# A nanobody against a bacterial sigma 54 modulation protein

An arginine on a loop of the target, ringed by acidic side chains from the binder, is the most distinctive residue of this site. The target is a bacterial sigma 54 modulation protein, also called S30EA ribosomal protein, and the binder is a nanobody. All structures are computed, and each effect is judged from a predicted interface without any experiment.

Target sequence: MNIDIRAGDLTPTQAREMSTTVRNALRDVGHRIARVVVRVSALAGKRHAARNCVIEVHMTDGHVEYVEERQRRLGSALRRAVRRAWQAAARWVALQLPKRQTLRLPRRQTH

Starting nanobody, numbered sequentially along the chain: QVQLQESGGGLVQPGGSLRLSCAASGTISTIFDKGWYRQAPGKERELVASIDNNDSPEYAESVEGRFTISRDNVKNTLYLQMNSLKPEDTAMYYCRDEATDSWGQGTQVTVSS

The two are predicted to dock like this:
Amino acid sequence: MNIDIRAGDLTPTQAREMSTTVRNALRDVGHRIARVVVRVSALAGKRHAARNCVIEVHMTDGHVEYVEERQRRLGSALRRAVRRAWQAAARWVALQLPKRQTLRLPRRQTH
Amino acid sequence: QVQLQESGGGLVQPGGSLRLSCAASGTISTIFDKGWYRQAPGKERELVASIDNNDSPEYAESVEGRFTISRDNVKNTLYLQMNSLKPEDTAMYYCRDEATDSWGQGTQVTVSS
């Protein structure tokens, strides 16, 4: 899968770590994903600034999943967004299986 | 994998100061929060202080104004400066990089007359 990080205020090192984080989180379904676009922005406001993280998951069959997380901290926004992106992608993959096959979703990783 | 080692704890009188250090053995996260946690006997582990990807700090209400979190990116080290210590600050203190799901051994802080 191709991972495209779109964040104007991140260093190259931060962008590489973000790409690695996304790849690791989506590994179990990565063969069914063509492309992931991650958009990170700072929400307007001079006090109580927030980070917005949008993840688009483009599946190999053309289906697209969108998730959006808004948190005070970048790390929290990313962690929640990738968990939800994985859940959405995994659910879509399960729906595409033949009706005689039951897919159990991968065990949720807490932390 | 990052391994974290806490140090700098000890026995101190009320009103005293300590500086905790957390040395990282590998690359620490540049995007996830880093922080100090503490656990007193019989209590749950609680967040004491954290910093984000921009070094913006946050503190538990019980320590705000007394504790200061910082890091040295050259030394790969996270610090907690603890001033005006109280007996209620007595606990095992742990550092954590939120990119990992593991904890260090901790360093004991005891505030007693």

That arginine, Arg73, forms salt bridges with binder Asp33 in CDR1 and Asp52 and Glu58 in CDR2. Binder residues 29 to 32, also in CDR1, lie against the target's helices, while Glu98 in CDR3 reaches target Arg79. Each mutant is compared with the parent sequence, the best design up to that point.

## CDR1 and the surrounding charges

Ile31→Leu and Asp33→Leu in CDR1, with Asp101→Glu in CDR3, are expected to reduce affinity sharply. The mutant cannot be placed reliably. In the parent, Ile31 rests against target Gln14, Glu17, Met18 and Leu74, and position 101 makes no lasting contact. Leucine cannot replace Asp33's salt bridge to Arg73, a plausible cause of the drop.

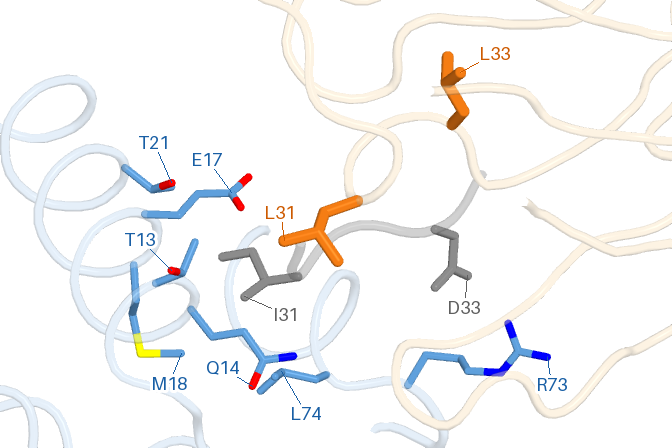
Ile31→Leu and Asp33→Leu overlaid on the parent's pose near target Glu17 and Arg73, with old side chains gray, new ones orange and target residues blue. Throughout, dashed lines are the polar contacts of just the one model drawn; a bond that most other predictions lack is treated as absent in the text.

Lys34→Leu in CDR1, Asn54→Asp in CDR2 and Glu98→Asp are together expected to enhance affinity, and this mutant becomes the parent. Asn54 only grazes Arg51 on a target strand, whereas Asp54 forms a salt bridge with it, which may explain the gain. Asp98 keeps the backbone hydrogen bond to Arg79, and position 34 stays off the target. Binder Ile31 loses its contacts with target Met18 and Gly75.

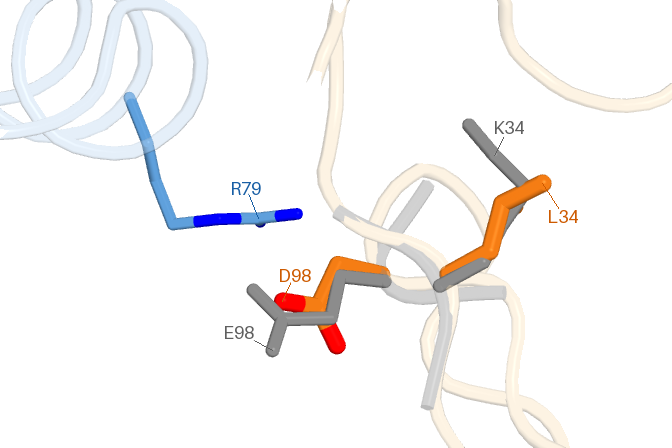
Glu98→Asp and Lys34→Leu, shown with target Arg79.

A large reduction in affinity is expected from Thr30→Gly with Ser50→Gly in CDR2. Gly30 retains backbone hydrogen bonds to target Gln14 and Glu17 but lacks the threonine's side-chain bond to Glu17. Gly50 gives up the serine's hydrogen bond to Arg73. The glycines may also loosen both loops.

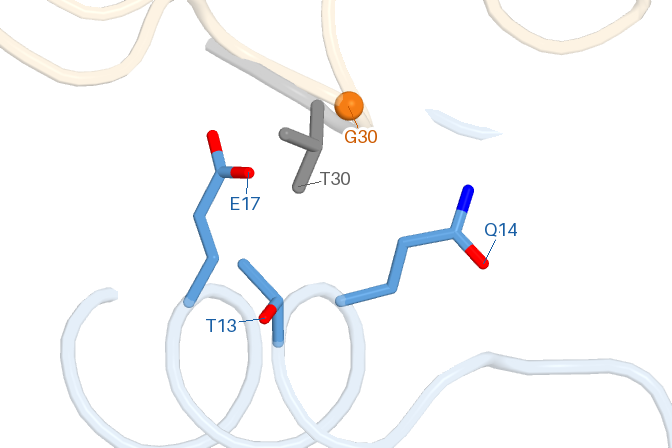
Thr30→Gly beside target Thr13, Gln14 and Glu17.

Phe32→Arg, Ser50→Ala and Asp52→Ala are expected to reduce affinity greatly, and no dependable complex emerges. The parent's Phe32 nestles among target Thr21, Gly75, Leu78 and Arg79, a largely nonpolar patch that probably suits a positive charge poorly. The alanines also remove a hydrogen bond and a salt bridge to Arg73.

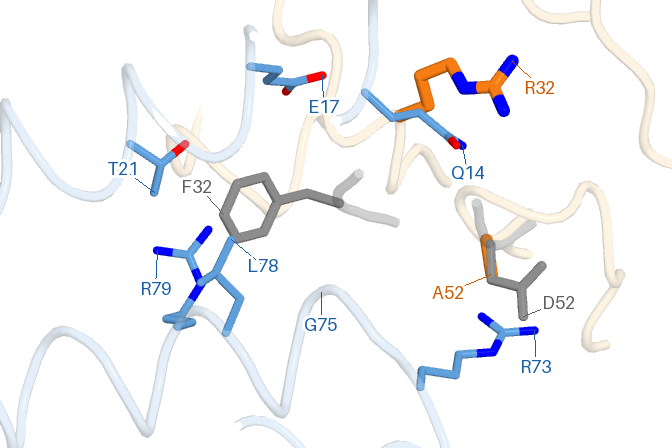
Phe32→Arg and Asp52→Ala overlaid on the parent's pose, with target Thr21, Arg73, Leu78 and Arg79.

With Ser29→Thr, Phe32→Trp and Glu58→Tyr, expected affinity falls steeply. The binding mode is uncertain. Tryptophan may be too large for the phenylalanine's patch, but tyrosine also forfeits Glu58's salt bridges to target Arg72 and Arg73, and threonine could disturb Ser29's hydrogen bond to Glu17.

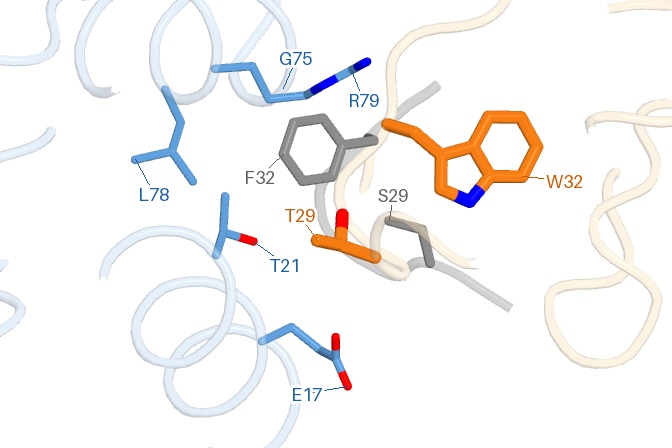
Phe32→Trp and Ser29→Thr near target Glu17, Thr21 and Leu78.

Ile31→Met with Asp98→Asn is expected to reduce affinity. The longer methionine reaches target Met18 and Leu78 but leaves Gln14, and the nanobody shifts. Asn98's backbone hydrogen bond goes to target Arg80 instead of Arg79. Binder Asp33 gains a bond to target Ser76, while Ser29 loses Glu17 and Phe32 loses Thr21, so the new contacts apparently fail to repay the old.

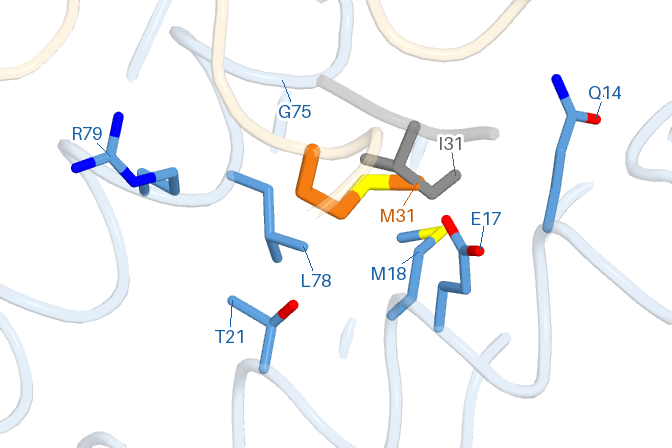
Ile31→Met among target Gln14, Glu17, Met18 and Leu78.

## The Arg73 loop and the neighbouring helices

The CDR2 pair Ile51→Phe and Pro57→Met is expected to reduce affinity heavily, leaving no reliable placement. Both original residues only brush target Arg73, so contacts explain little. They may instead support the shape of CDR2.

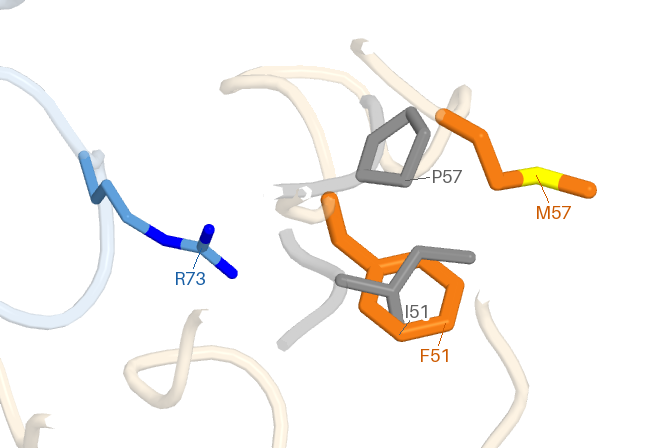
Ile51→Phe and Pro57→Met, shown with target Arg73.

Expected affinity drops sharply with Ile31→Ala, Asp52→Gly and Pro57→Ala. Ala31 still meets target Gln14 but no longer lies against Glu17 or Leu74. Gly52 loses the salt bridge to Arg73, which position 57 still only skims. Binder Asp54's salt bridge to target Arg51 also disappears, suggesting that the disturbance spreads along CDR2.

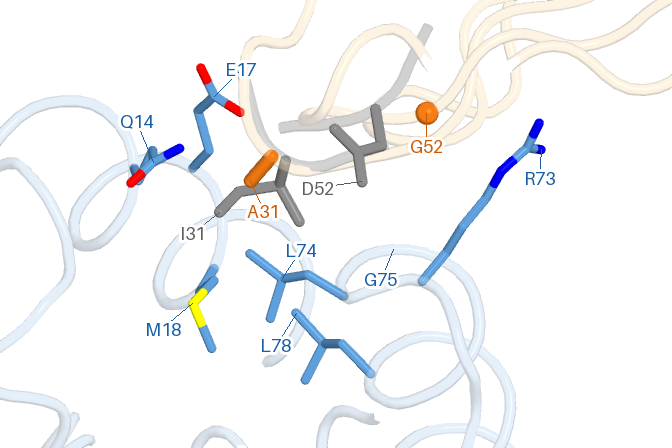
Ile31→Ala and Asp52→Gly near target Gln14, Arg73 and Leu74.

Thr30→Val and Ile31→Val are expected to enhance affinity, and both are carried forward. Val30 trades the hydroxyl's bond to target Glu17 for packing against Thr13 and Gln14, while keeping its backbone hydrogen bonds. Val31 holds the isoleucine's contacts and adds Met18. Compact, branched side chains seem to fit this helix well, though neither substitution is tested alone.

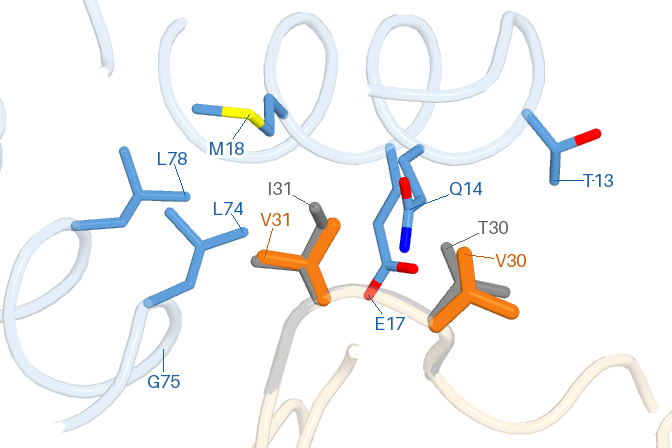
Thr30→Val and Ile31→Val against target Thr13, Gln14, Glu17 and Met18.

Phe32→Pro with Ala99→Thr in CDR3 is expected to reduce affinity severely. No trustworthy complex results. Proline removes the aromatic ring from the patch around target Leu78 and constrains the CDR1 backbone. Ala99 has only marginal contact with target Glu17 and Arg79, making position 32 the likelier cause.

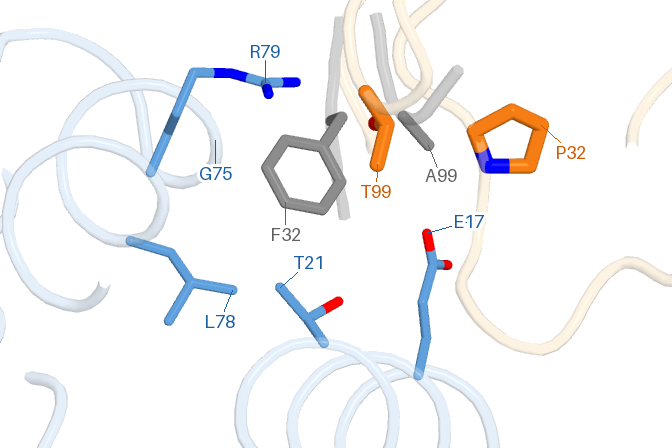
Phe32→Pro and Ala99→Thr overlaid on the parent's pose, with target Thr21, Leu78 and Arg79.

## CDR2 and the edges of the site

For Asn53→Tyr and Asp54→Tyr, the expectation is greatly reduced affinity. Asn53 touches target Leu74, and Tyr53 extends this to Leu10 and Arg51. Tyr54 reaches target Asp9 and Arg47, and both tyrosines hydrogen-bond to Arg51. However, the Arg51 salt bridge is gone, as is binder Ser56's backbone bond to Arg73. These interactions seem to matter more than a wider footprint.

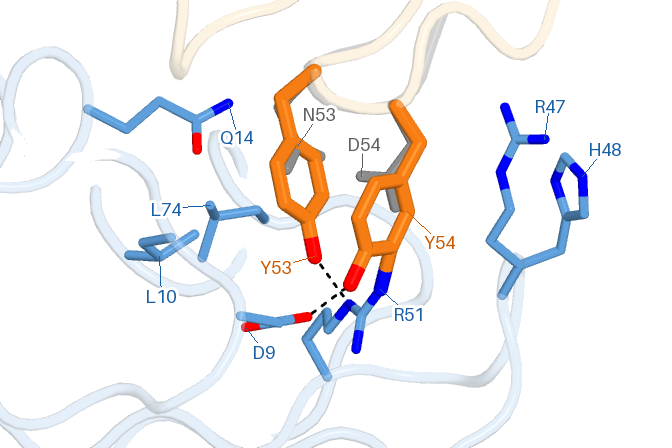
Asn53→Tyr and Asp54→Tyr among target Asp9, Leu10, Arg47, Arg51 and Leu74.

Ser29→Thr, Ser56→Arg and Asp98→His are expected to reduce affinity substantially, and the nanobody's position is unresolved. The parent residues hydrogen-bond to target Glu17, Arg73 and Arg79, respectively. Adding a positive charge and removing a negative one probably works against this arginine-rich surface.

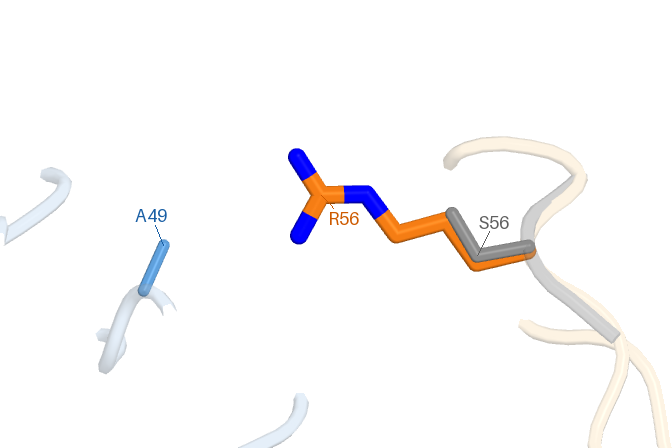
Ser56→Arg overlaid on the parent's pose near target Ala49.

A steep loss of affinity is also expected for Ser29→Asn, Ser50→Gln and Asn53→Phe. This mutant has no credible placement. Each side chain grows, which could disrupt the serines' hydrogen bonds to target Glu17 and Arg73 or cause crowding near Leu74.

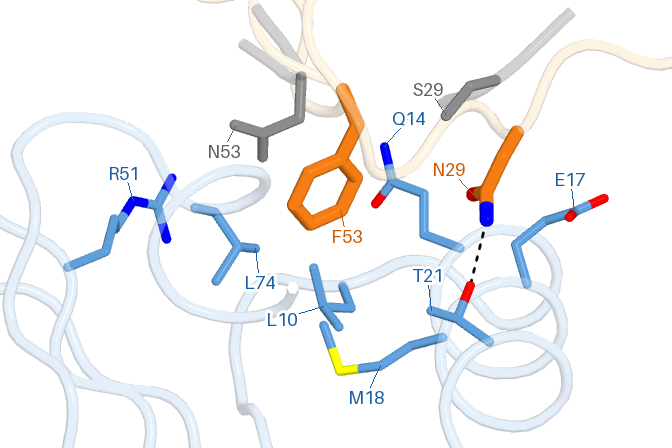
Asn53→Phe and Ser29→Asn near target Glu17, Arg51 and Leu74.

Ile51→Tyr with Asp52→Gln is expected to reduce affinity by a wide margin. The nanobody adopts a different pose, in which Tyr51 makes a backbone hydrogen bond to target Arg73. Neutral Gln52 bonds to target His48 instead of pairing with Arg73, consistent with the aspartate helping to set the orientation.

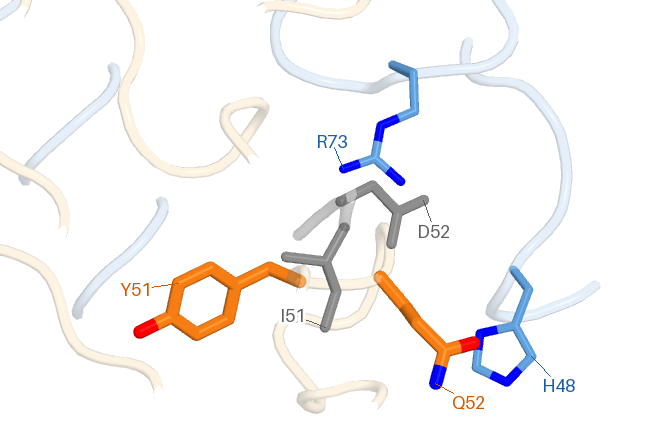
Asp52→Gln and Ile51→Tyr with target His48 and Arg73.

Under Ser29→Asp and Asp52→Val, expected affinity plunges. No convincing pose is found. Aspartate puts a negative charge where the serine bonds to target Glu17, inviting repulsion, and valine cannot form the salt bridge to Arg73.

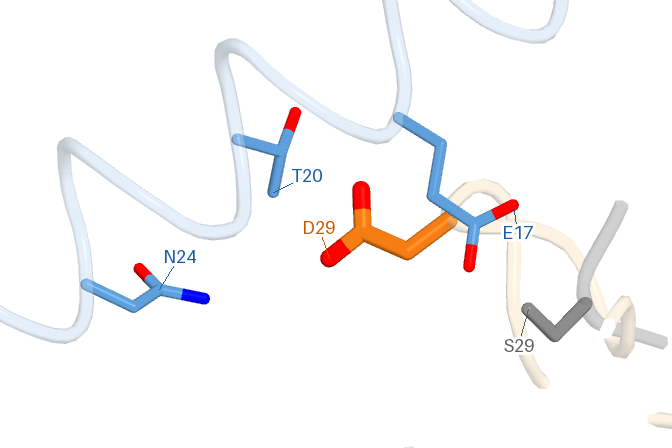
Ser29→Asp overlaid on the parent's pose near target Glu17, Thr20 and Asn24.

Asp52→Thr, Pro57→Thr and Asp98→Asn are expected to reduce affinity drastically, again leaving the complex undefined. The mutant drops acidic groups near target Arg73 and Arg79, along with a proline that may stiffen CDR2. Their separate effects are unknown.

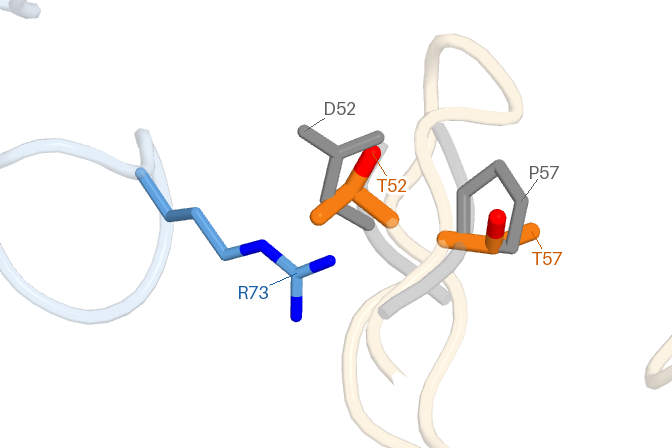
Asp52→Thr and Pro57→Thr overlaid on the parent's pose beside target Arg73.

Ile28→Leu in CDR1 with Asn53→Gly is expected to enhance affinity, and both are kept. Position 28 has no persistent target contact before or after. Gly53 gives up packing against target Leu74 and makes a backbone hydrogen bond to Gln14, while binder Asp98 gains a salt bridge to Arg79. Glycine may let the loop settle more comfortably, which would fit the poor showing of mutants with aromatics here.

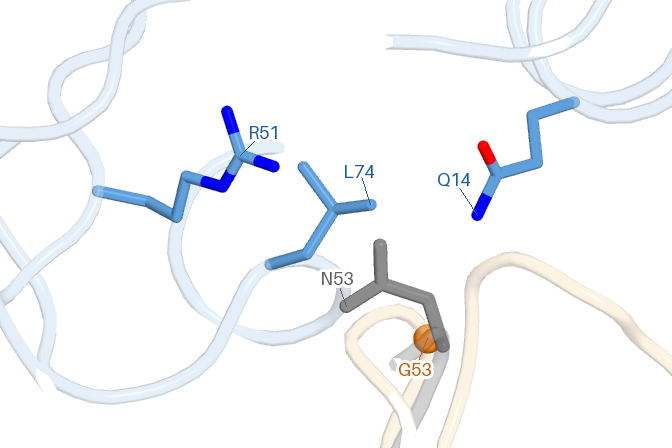
Asn53→Gly near target Gln14, Arg51 and Leu74.

## The interface as a whole

This last mutant is the best overall. It combines Ile28→Leu, Thr30→Val, Ile31→Val, Lys34→Leu, Asn53→Gly, Asn54→Asp and Glu98→Asp. Its interface is confidently modelled, and it is expected to have greatly enhanced affinity over the starting nanobody.

Final sequence: QVQLQESGGGLVQPGGSLRLSCAASGTLSVVFDLGWYRQAPGKERELVASIDGDDSPEYAESVEGRFTISRDNVKNTLYLQMNSLKPEDTAMYYCRDDATDSWGQGTQVTVSS

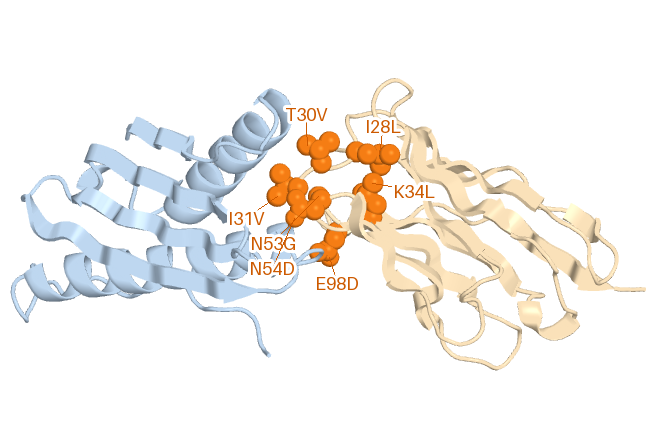
The final complex, with the target pale blue, the binder pale orange and side chains that differ from the start as orange spheres.

The predictions favor acidic binder residues facing the target's arginines: Asp33, Asp52 and Glu58 around Arg73, Asp54 at Arg51, and Asp98 at Arg79. Small hydrogen-bonding residues complete the polar network, with Ser50 and Ser56 at Arg73 and Ser29 at Glu17. Against the helices, they favor compact valines at binder positions 30 and 31 and phenylalanine at 32, with glycine at 53 nearby.

Because substitutions come in groups, the case for any single one is indirect. Even so, every mutant that replaces binder Ser29, Phe32, Ser50, Asp52 or Pro57 fares much worse. The predictions argue against removing the acids around Arg73, adding positive charge, or putting bulky aromatics into CDR2, even when they reach more of the target.